Scientist: The target is a blue light sensor protein from the Stenotrophomonas maltophilia group: MPLHVLVYCSQAIPGLTFDQIDDLAKDAAAHNAIAGVTGVLLTDGKRSLQYLEGPEEGLALAYSRIINATSHLGVIELGRSEGGPRRFPYWSMRW

The starting nanobody, numbered sequentially along its chain, is: EVQLVESGGGVVQPGGSLRLSCVASRIIDDSYSMAWYRQTPGNQRDWLATIVKGDRTMYADSVKGRFTVSRDNAKNTVYLQMNSLRPEDTALYYCRDLRDDYWGQGTLVTVSS

A model of the two together, with the target as the first chain:
């Protein structure tokens, strides 16, 4: 099955602590693993950029969680694509 | 807990159109993500389309350009507009509440000459 890719950016709500961000990342990693979704979330605590790859249903499930999450605002989809190699073996967050 | 009831299935000729409805027993607002799936006998349910907050949508490649998911929050209803129907679209169609992971019982669509 071809992989799909989704890239988006967003802004964290004010006042999130490191521990809160860490907990959110662990939850995202667990859900992404079940859905076959890998990638990377880059964040400086205020802005985030996320690259996701996986099967189309898995990305749709991840996108639903992303759009409905209350921890960030202003989600802007930067791109979607199909048919590439898996670039990330697992999902991770980078500070 | 939410109950979901699909309707609008039926028999249609190839090339035809149908609109499916999924009525929720609770208020559906923008915080609910809803999805459509379909299933043929002996197979797993296939994801088709998802609608999320802000009426943003995603579609499976197999239906992109032919199916459109939408919703009317005033009626607690999600729709699947199916155009250019093909015999391979024959299946039992389900809606799914992605927030709380509830499924409807399905509505049957048959596409045949």
């Amino acid at each position: 099955m071809p992989l799909h890719v989704l890239v988006y950016c967003s802004q964290a709500i004010p006042g999130l602590t490191f521990d809160q961000i860490d907990d959110l990342a662990k939850d995202a990693a667990a859900h992404n693993a079940i859905a076959g979704v890998t990638g990377v979330l880059l964040t400086d605590g205020k802005r985030s950029l996320q690259y996701l790859e996986g099967p189309e249903e898995g990305l749709a499930l991840a996108y639903s969680r992303i759009i409905n999450a209350t921890s960030h605002l202003g989600v802007i989809e930067l791109g979607r694509s199909e048919g590439g190699p898996r670039r990330f073996p697992y999902w991770s967050m980078r500070w | 807990e939410v109950q979901l009831v699909e309707s609008g299935g039926g028999v249609v000729q190839p090339g035809g159109s149908l609109r499916l409805s999924c009525v929720a027993s609770r208020i559906i607002d923008d915080s609910y993500s809803m999805a459509w799936y379909r299933q043929t006998p002996g197979n797993q349910r296939d994801w088709l389309a998802t609608i999320v907050k802000g009426d943003r949508t995603m579609y499976a490649d197999s239906v992109k350009g032919r199916f459109t998911v939408s919703r009317d929050n005033a009626k607690n209803t999600v729709y699947l507009q199916m155009n250019s129907l093909r015999p391979e679209d024959t299946a039992l169609y389900y809606c799914r509440d992605l927030r709380d992971d509830y499924w409807g019982q399905g509505t049957l669509v048959t596409v045949s000459s």

Colleague: Every structure and binding outcome here is computed rather than measured.

Scientist: What does K53I+G54M do in the nanobody's CDR2?

Colleague: It gives a large predicted loss. Binder K53 rests against target I67, while G54 makes no lasting contact. The candidate has no reliable pose, so the cause is uncertain, though replacing a flexible glycine may strain the loop.

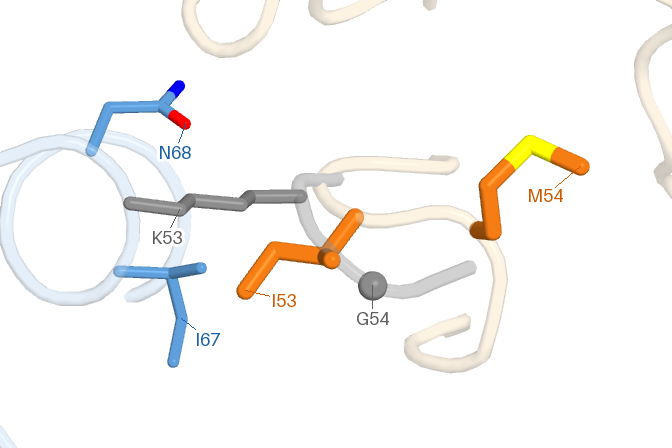
K53I+G54M is overlaid on the earlier pose near target I67 and N68, with old side chains gray, new ones orange and target residues blue. The close-ups each come from a single predicted structure, whose polar contacts are dashed; the text follows the consensus of the predictions, so the two can differ.

Scientist: And D30S, in CDR1?

Colleague: Predicted binding is sharply reduced, with no dependable placement. Binder D30 has no stable contact with the target, so the contacts don't explain this.

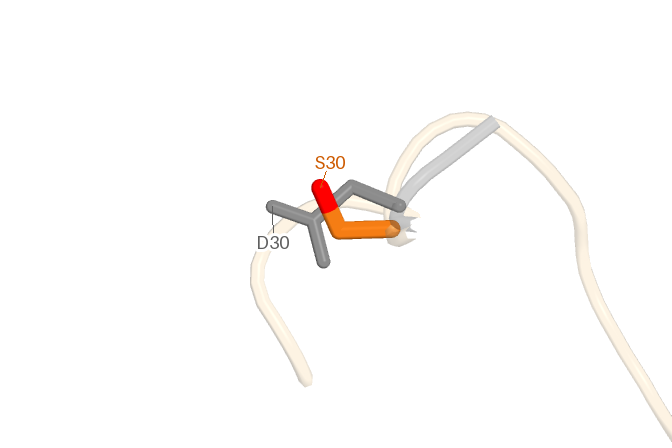
D30S is overlaid on the earlier pose, with no target residue near enough to draw.

Scientist: How does R56I fare?

Colleague: The modelled interaction gets much weaker. R56, in CDR2, lies against target Y63 and I67 and hydrogen-bonds to the backbone of V75. Isoleucine is shorter and its side chain cannot donate that bond, which may be why the pose becomes uncertain.

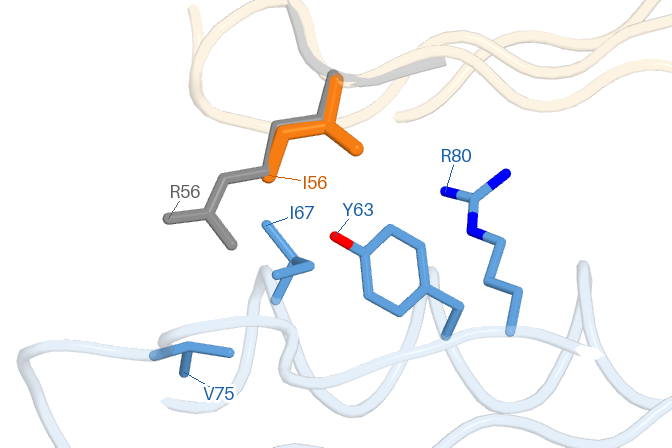
R56I is overlaid on the earlier pose beside target Y63, I67, V75 and R80.

Scientist: What about K53V+R56W?

Colleague: That is expected to reduce affinity greatly, and no convincing pose emerges. Both original side chains are long, flexible and in contact with target I67. Short valine and rigid tryptophan may fit poorly, but their effects can't be separated.

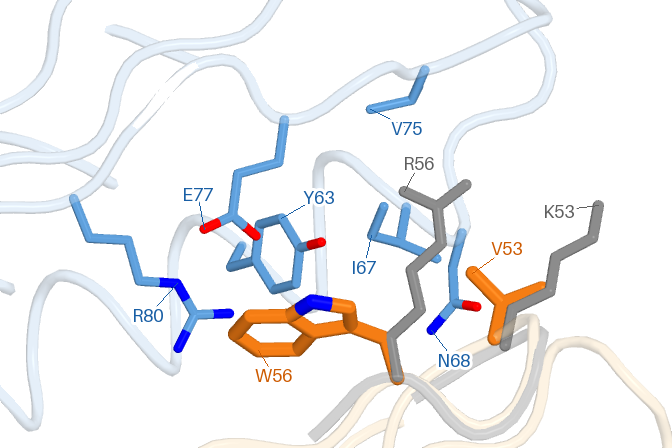
K53V+R56W is overlaid on the earlier pose near target Y63, I67, N68 and V75.

Scientist: What happens with S33D+M58E?

Colleague: A large predicted loss, with no settled pose. S33 in CDR1 hydrogen-bonds to target S64 and N68, while M58 in CDR2 nestles against target L59, A60, Y63 and R80. Burying new negative charge at either position could be costly.

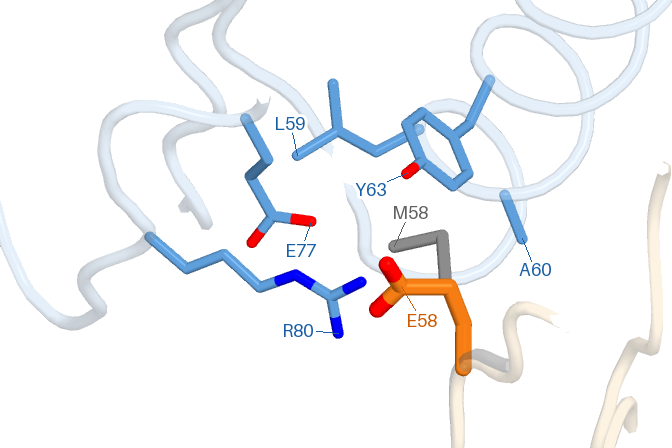
M58E is overlaid on the earlier pose among target L59, A60, Y63 and R80.

Scientist: And R96V, in CDR3?

Colleague: Predicted binding falls steeply, and the placement becomes unreliable. R96 only grazes target E57 and L61. Its charge may complement E57, or it may support the loop, but such light contact explains little.

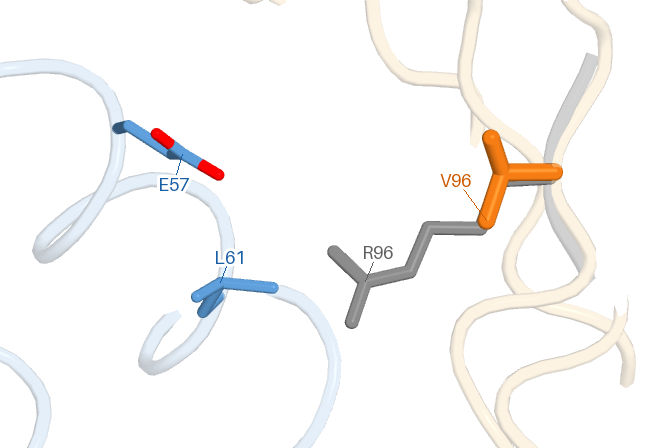
R96V is overlaid on the earlier pose near target E57 and L61.

Scientist: How about S31G+M58L?

Colleague: The modelled interaction weakens greatly, leaving no trustworthy pose. Binder S31 just brushes target N68, and glycine could loosen CDR1. Leucine keeps position 58 hydrophobic, but its branch may fit against target Y63 less well than methionine does. Either change could be responsible.

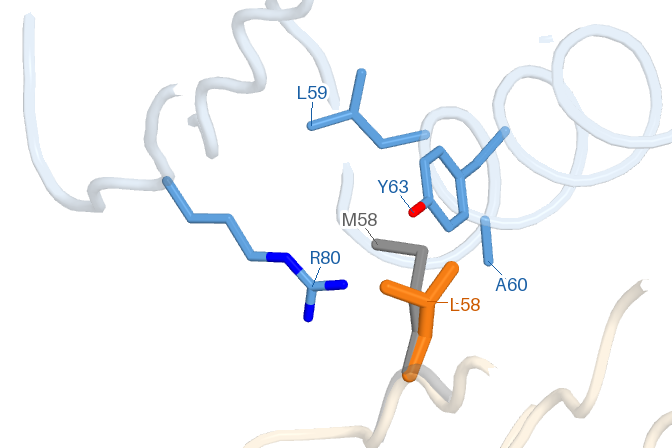
M58L is overlaid on the earlier pose beside target L59, A60, Y63 and R80.

Scientist: What does T50I+R99I give?

Colleague: A predicted gain, so this becomes the working design. In CDR2, T50 scarcely reaches target A60, whereas I50 sits against it, a plausible hydrophobic match. In CDR3, I99 lightly touches target N68, where R99 had no lasting contact. Binder M58 loses contact with target L59. Neither change can be credited alone.

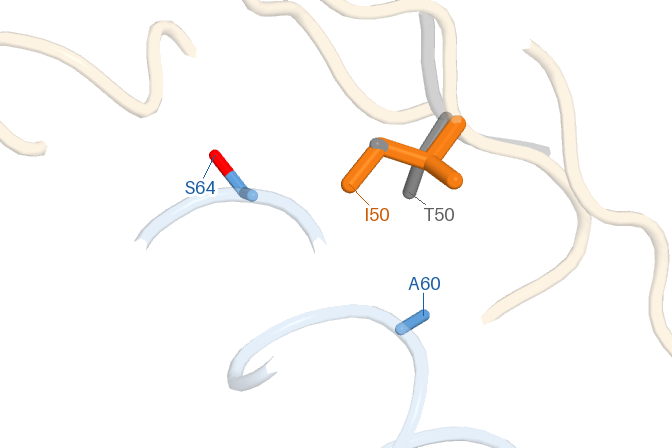
T50I is shown beside target A60 and S64.

Scientist: And S31R+V52Y on top of that?

Colleague: Predicted binding is improved, and both changes join the working design. In CDR2, Y52 keeps valine's contacts with target Y63, S64 and I67, and also reaches A60, hydrogen-bonding to its backbone. R31 bonds to target N68 through its own backbone, and binder R56 gains a hydrogen bond to target Y63.

Together these seem to outweigh what goes: the binder's S33 bond to target N68, its I50 contact with A60 and its R56 contact with I67.

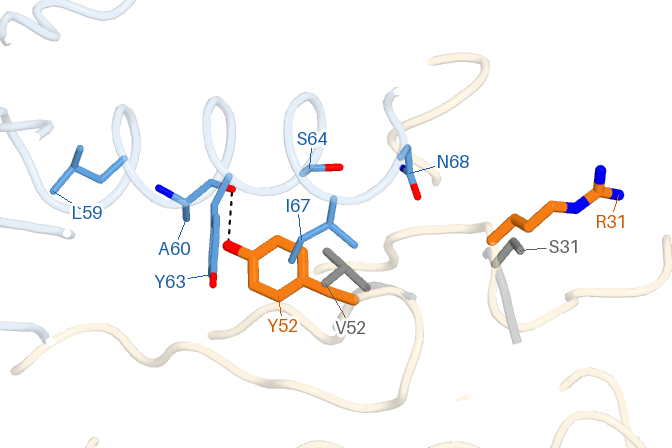
S31R+V52Y is shown with target A60, Y63, S64, I67 and N68.

Scientist: What comes of Y52F?

Colleague: A large predicted loss, without a credible pose. Phenylalanine lacks only the hydroxyl, the likely donor to target A60's backbone. Valine manages without one in earlier designs, so the inference is that a bulky ring here needs that anchor.

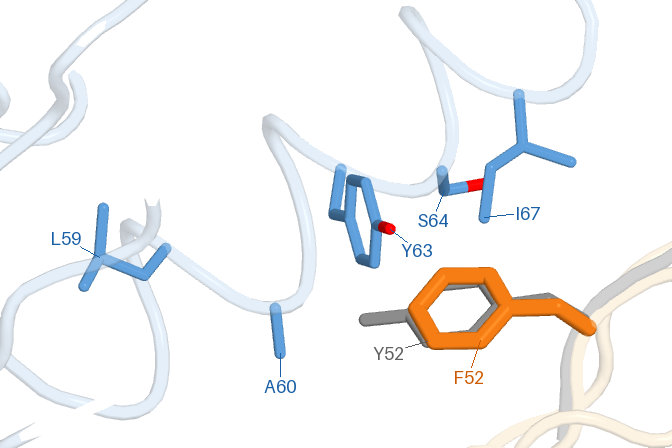
Y52F is overlaid on the earlier pose near target A60, Y63, S64 and I67.

Scientist: And M58R?

Colleague: It is expected to reduce affinity markedly, and its placement is uncertain. Methionine fits against target A60, Y63 and R80. Arginine would bring charge into a largely nonpolar spot, next to R80's like charge.

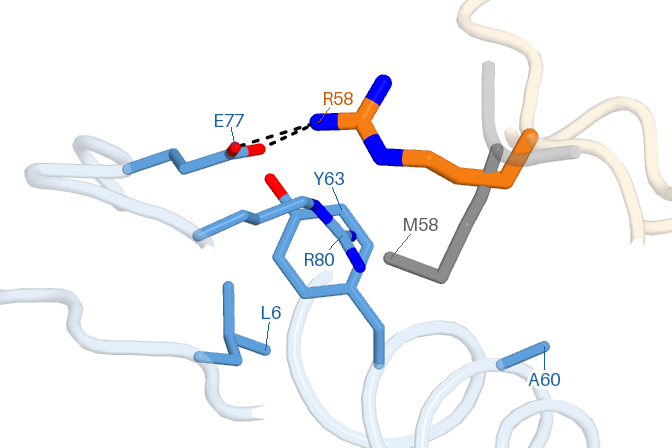
M58R is shown near target A60, Y63, E77 and R80.

Scientist: Where does Y52R+R56G land?

Colleague: The modelled interaction is far weaker, with no reliable pose. The pair removes the ring lying along the target helix and the arginine that bonds to target Y63 and V75. Either removal could suffice.

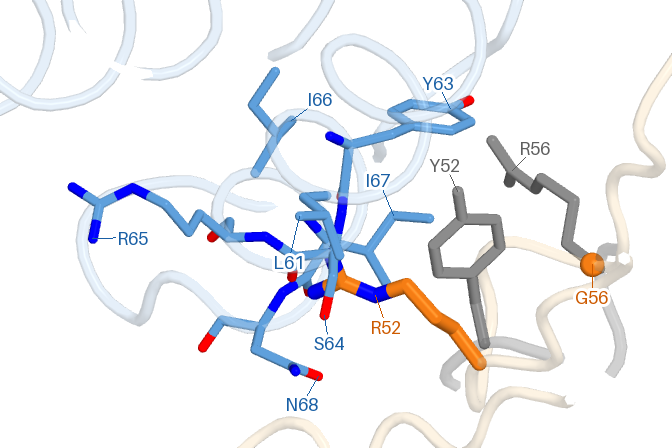
Y52R+R56G is overlaid on the earlier pose near target Y63, S64, I67 and N68.

Scientist: What about S33N+Y52Q?

Colleague: Predicted binding is greatly reduced, and no pose is convincing. Both amides can hydrogen-bond, but asparagine may crowd the spot where serine meets target S64, and glutamine lacks tyrosine's broad face for target Y63 and I67.

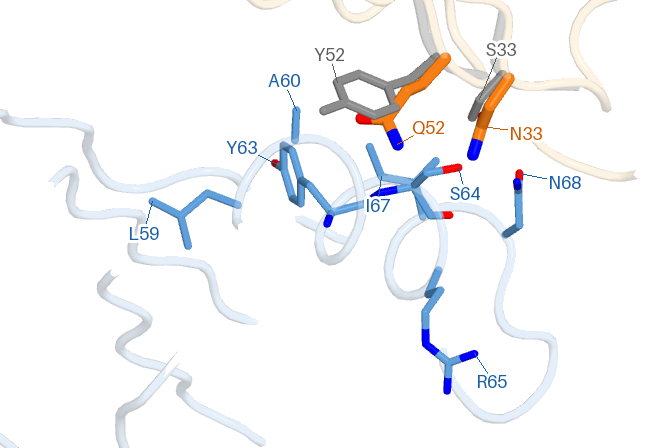
S33N+Y52Q is overlaid on the earlier pose near target A60, Y63, S64 and N68.

Scientist: How does K53R+R96Y do?

Colleague: It brings a large predicted loss and an unsettled pose. Position 53 keeps its charge beside target I67 but grows bulkier, while position 96 loses its charge near target E57. These modest contacts don't reveal which matters.

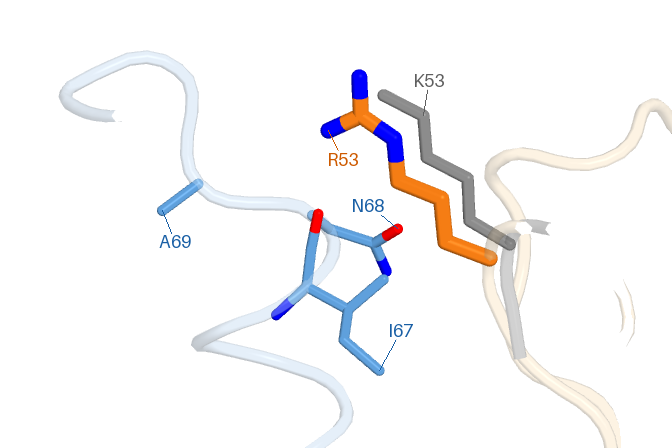
K53R is overlaid on the earlier pose near target I67, N68 and A69.

Scientist: And Y52F+R96L?

Colleague: The modelled interaction gets much weaker, with no dependable placement. Y52F alone does the same, probably by losing the bond to target A60, so this says little about leucine near target E57 and L61.

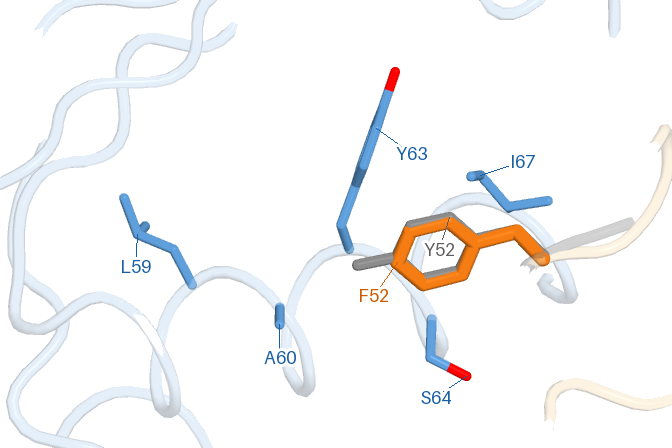
Y52F is overlaid on the earlier pose beside target A60, Y63, S64 and I67.

Scientist: What does R31N+Y52I do?

Colleague: Predicted binding drops sharply, and the pose is uncertain. Asparagine could in principle keep the backbone bond to target N68, but isoleucine offers neither the ring nor the hydroxyl that reaches target A60. That is plausible as a cause, though not isolated.

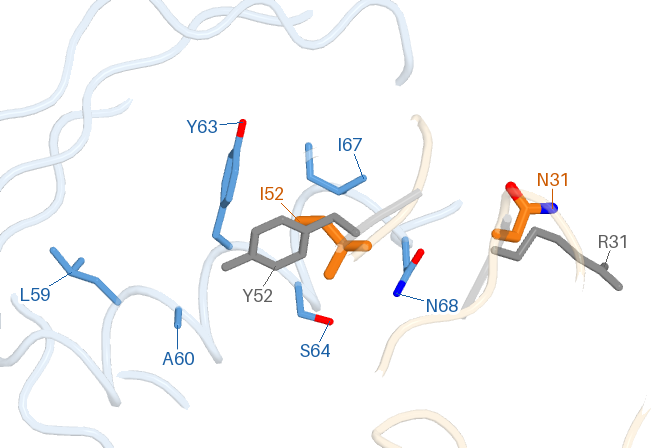
R31N+Y52I is shown with target A60, Y63, S64, I67 and N68.

Scientist: And Y32F, in CDR1?

Colleague: It is expected to enhance affinity, and it enters the working design. Y32 has no steady contact, whereas F32's backbone hydrogen-bonds to target N68. Binder R31 and I99 now rest against N68 and S33 regains its bond to it, while binder M58 loses contact with target R80. Since F32's bond comes from the backbone, removing the hydroxyl probably acts indirectly, by letting the loop settle.

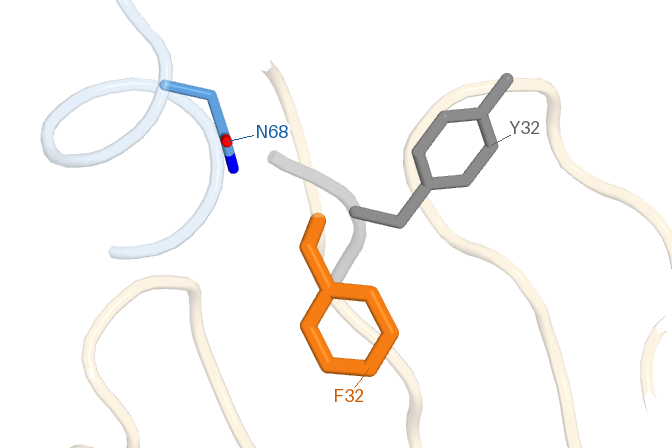
Y32F is shown beside target N68.

Scientist: Which design is best overall?

Colleague: The one carrying S31R+Y32F+T50I+V52Y+R99I, with a confidently modelled interface and a large predicted gain over the start: EVQLVESGGGVVQPGGSLRLSCVASRIIDDRFSMAWYRQTPGNQRDWLAIIYKGDRTMYADSVKGRFTVSRDNAKNTVYLQMNSLRPEDTALYYCRDLIDDYWGQGTLVTVSS

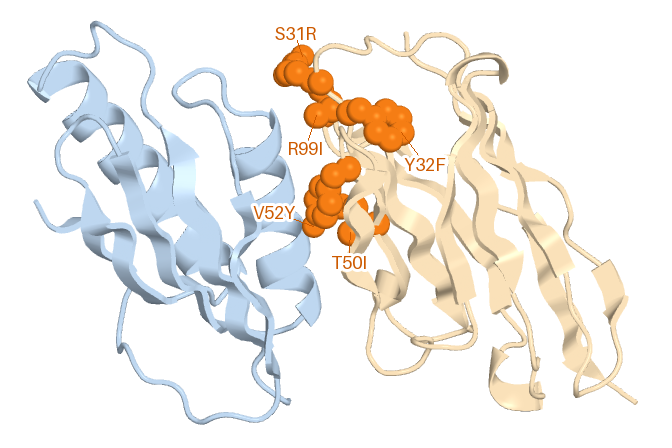
The final complex shows the target in pale blue, the binder in pale orange and the changed side chains as orange spheres.

Scientist: So what does this target want from a binder?

Colleague: The predictions favor covering its helical face from E56 to N68. On the binder, they favor tyrosine at 52, offering a ring for target Y63 and I67 and a hydroxyl for the A60 backbone. They also favor a long hydrogen-bond donor at 56 for target Y63 and V75, flexible nonpolar methionine at 58, and small polar serine at 33. Binder R31, F32, S33 and I99 gather around target N68.

Binder Y37 and W47 hold the end around target E57, L98 meets target L61, and T57's backbone bonds to target R80, though none of these binder positions is varied here.

The predictions argue against charge at binder 58, a ring without its hydroxyl at 52, and shortening R56. They also favor keeping D30 and R96 despite their scant contact, and, less certainly, K53, which only ever changes alongside another residue.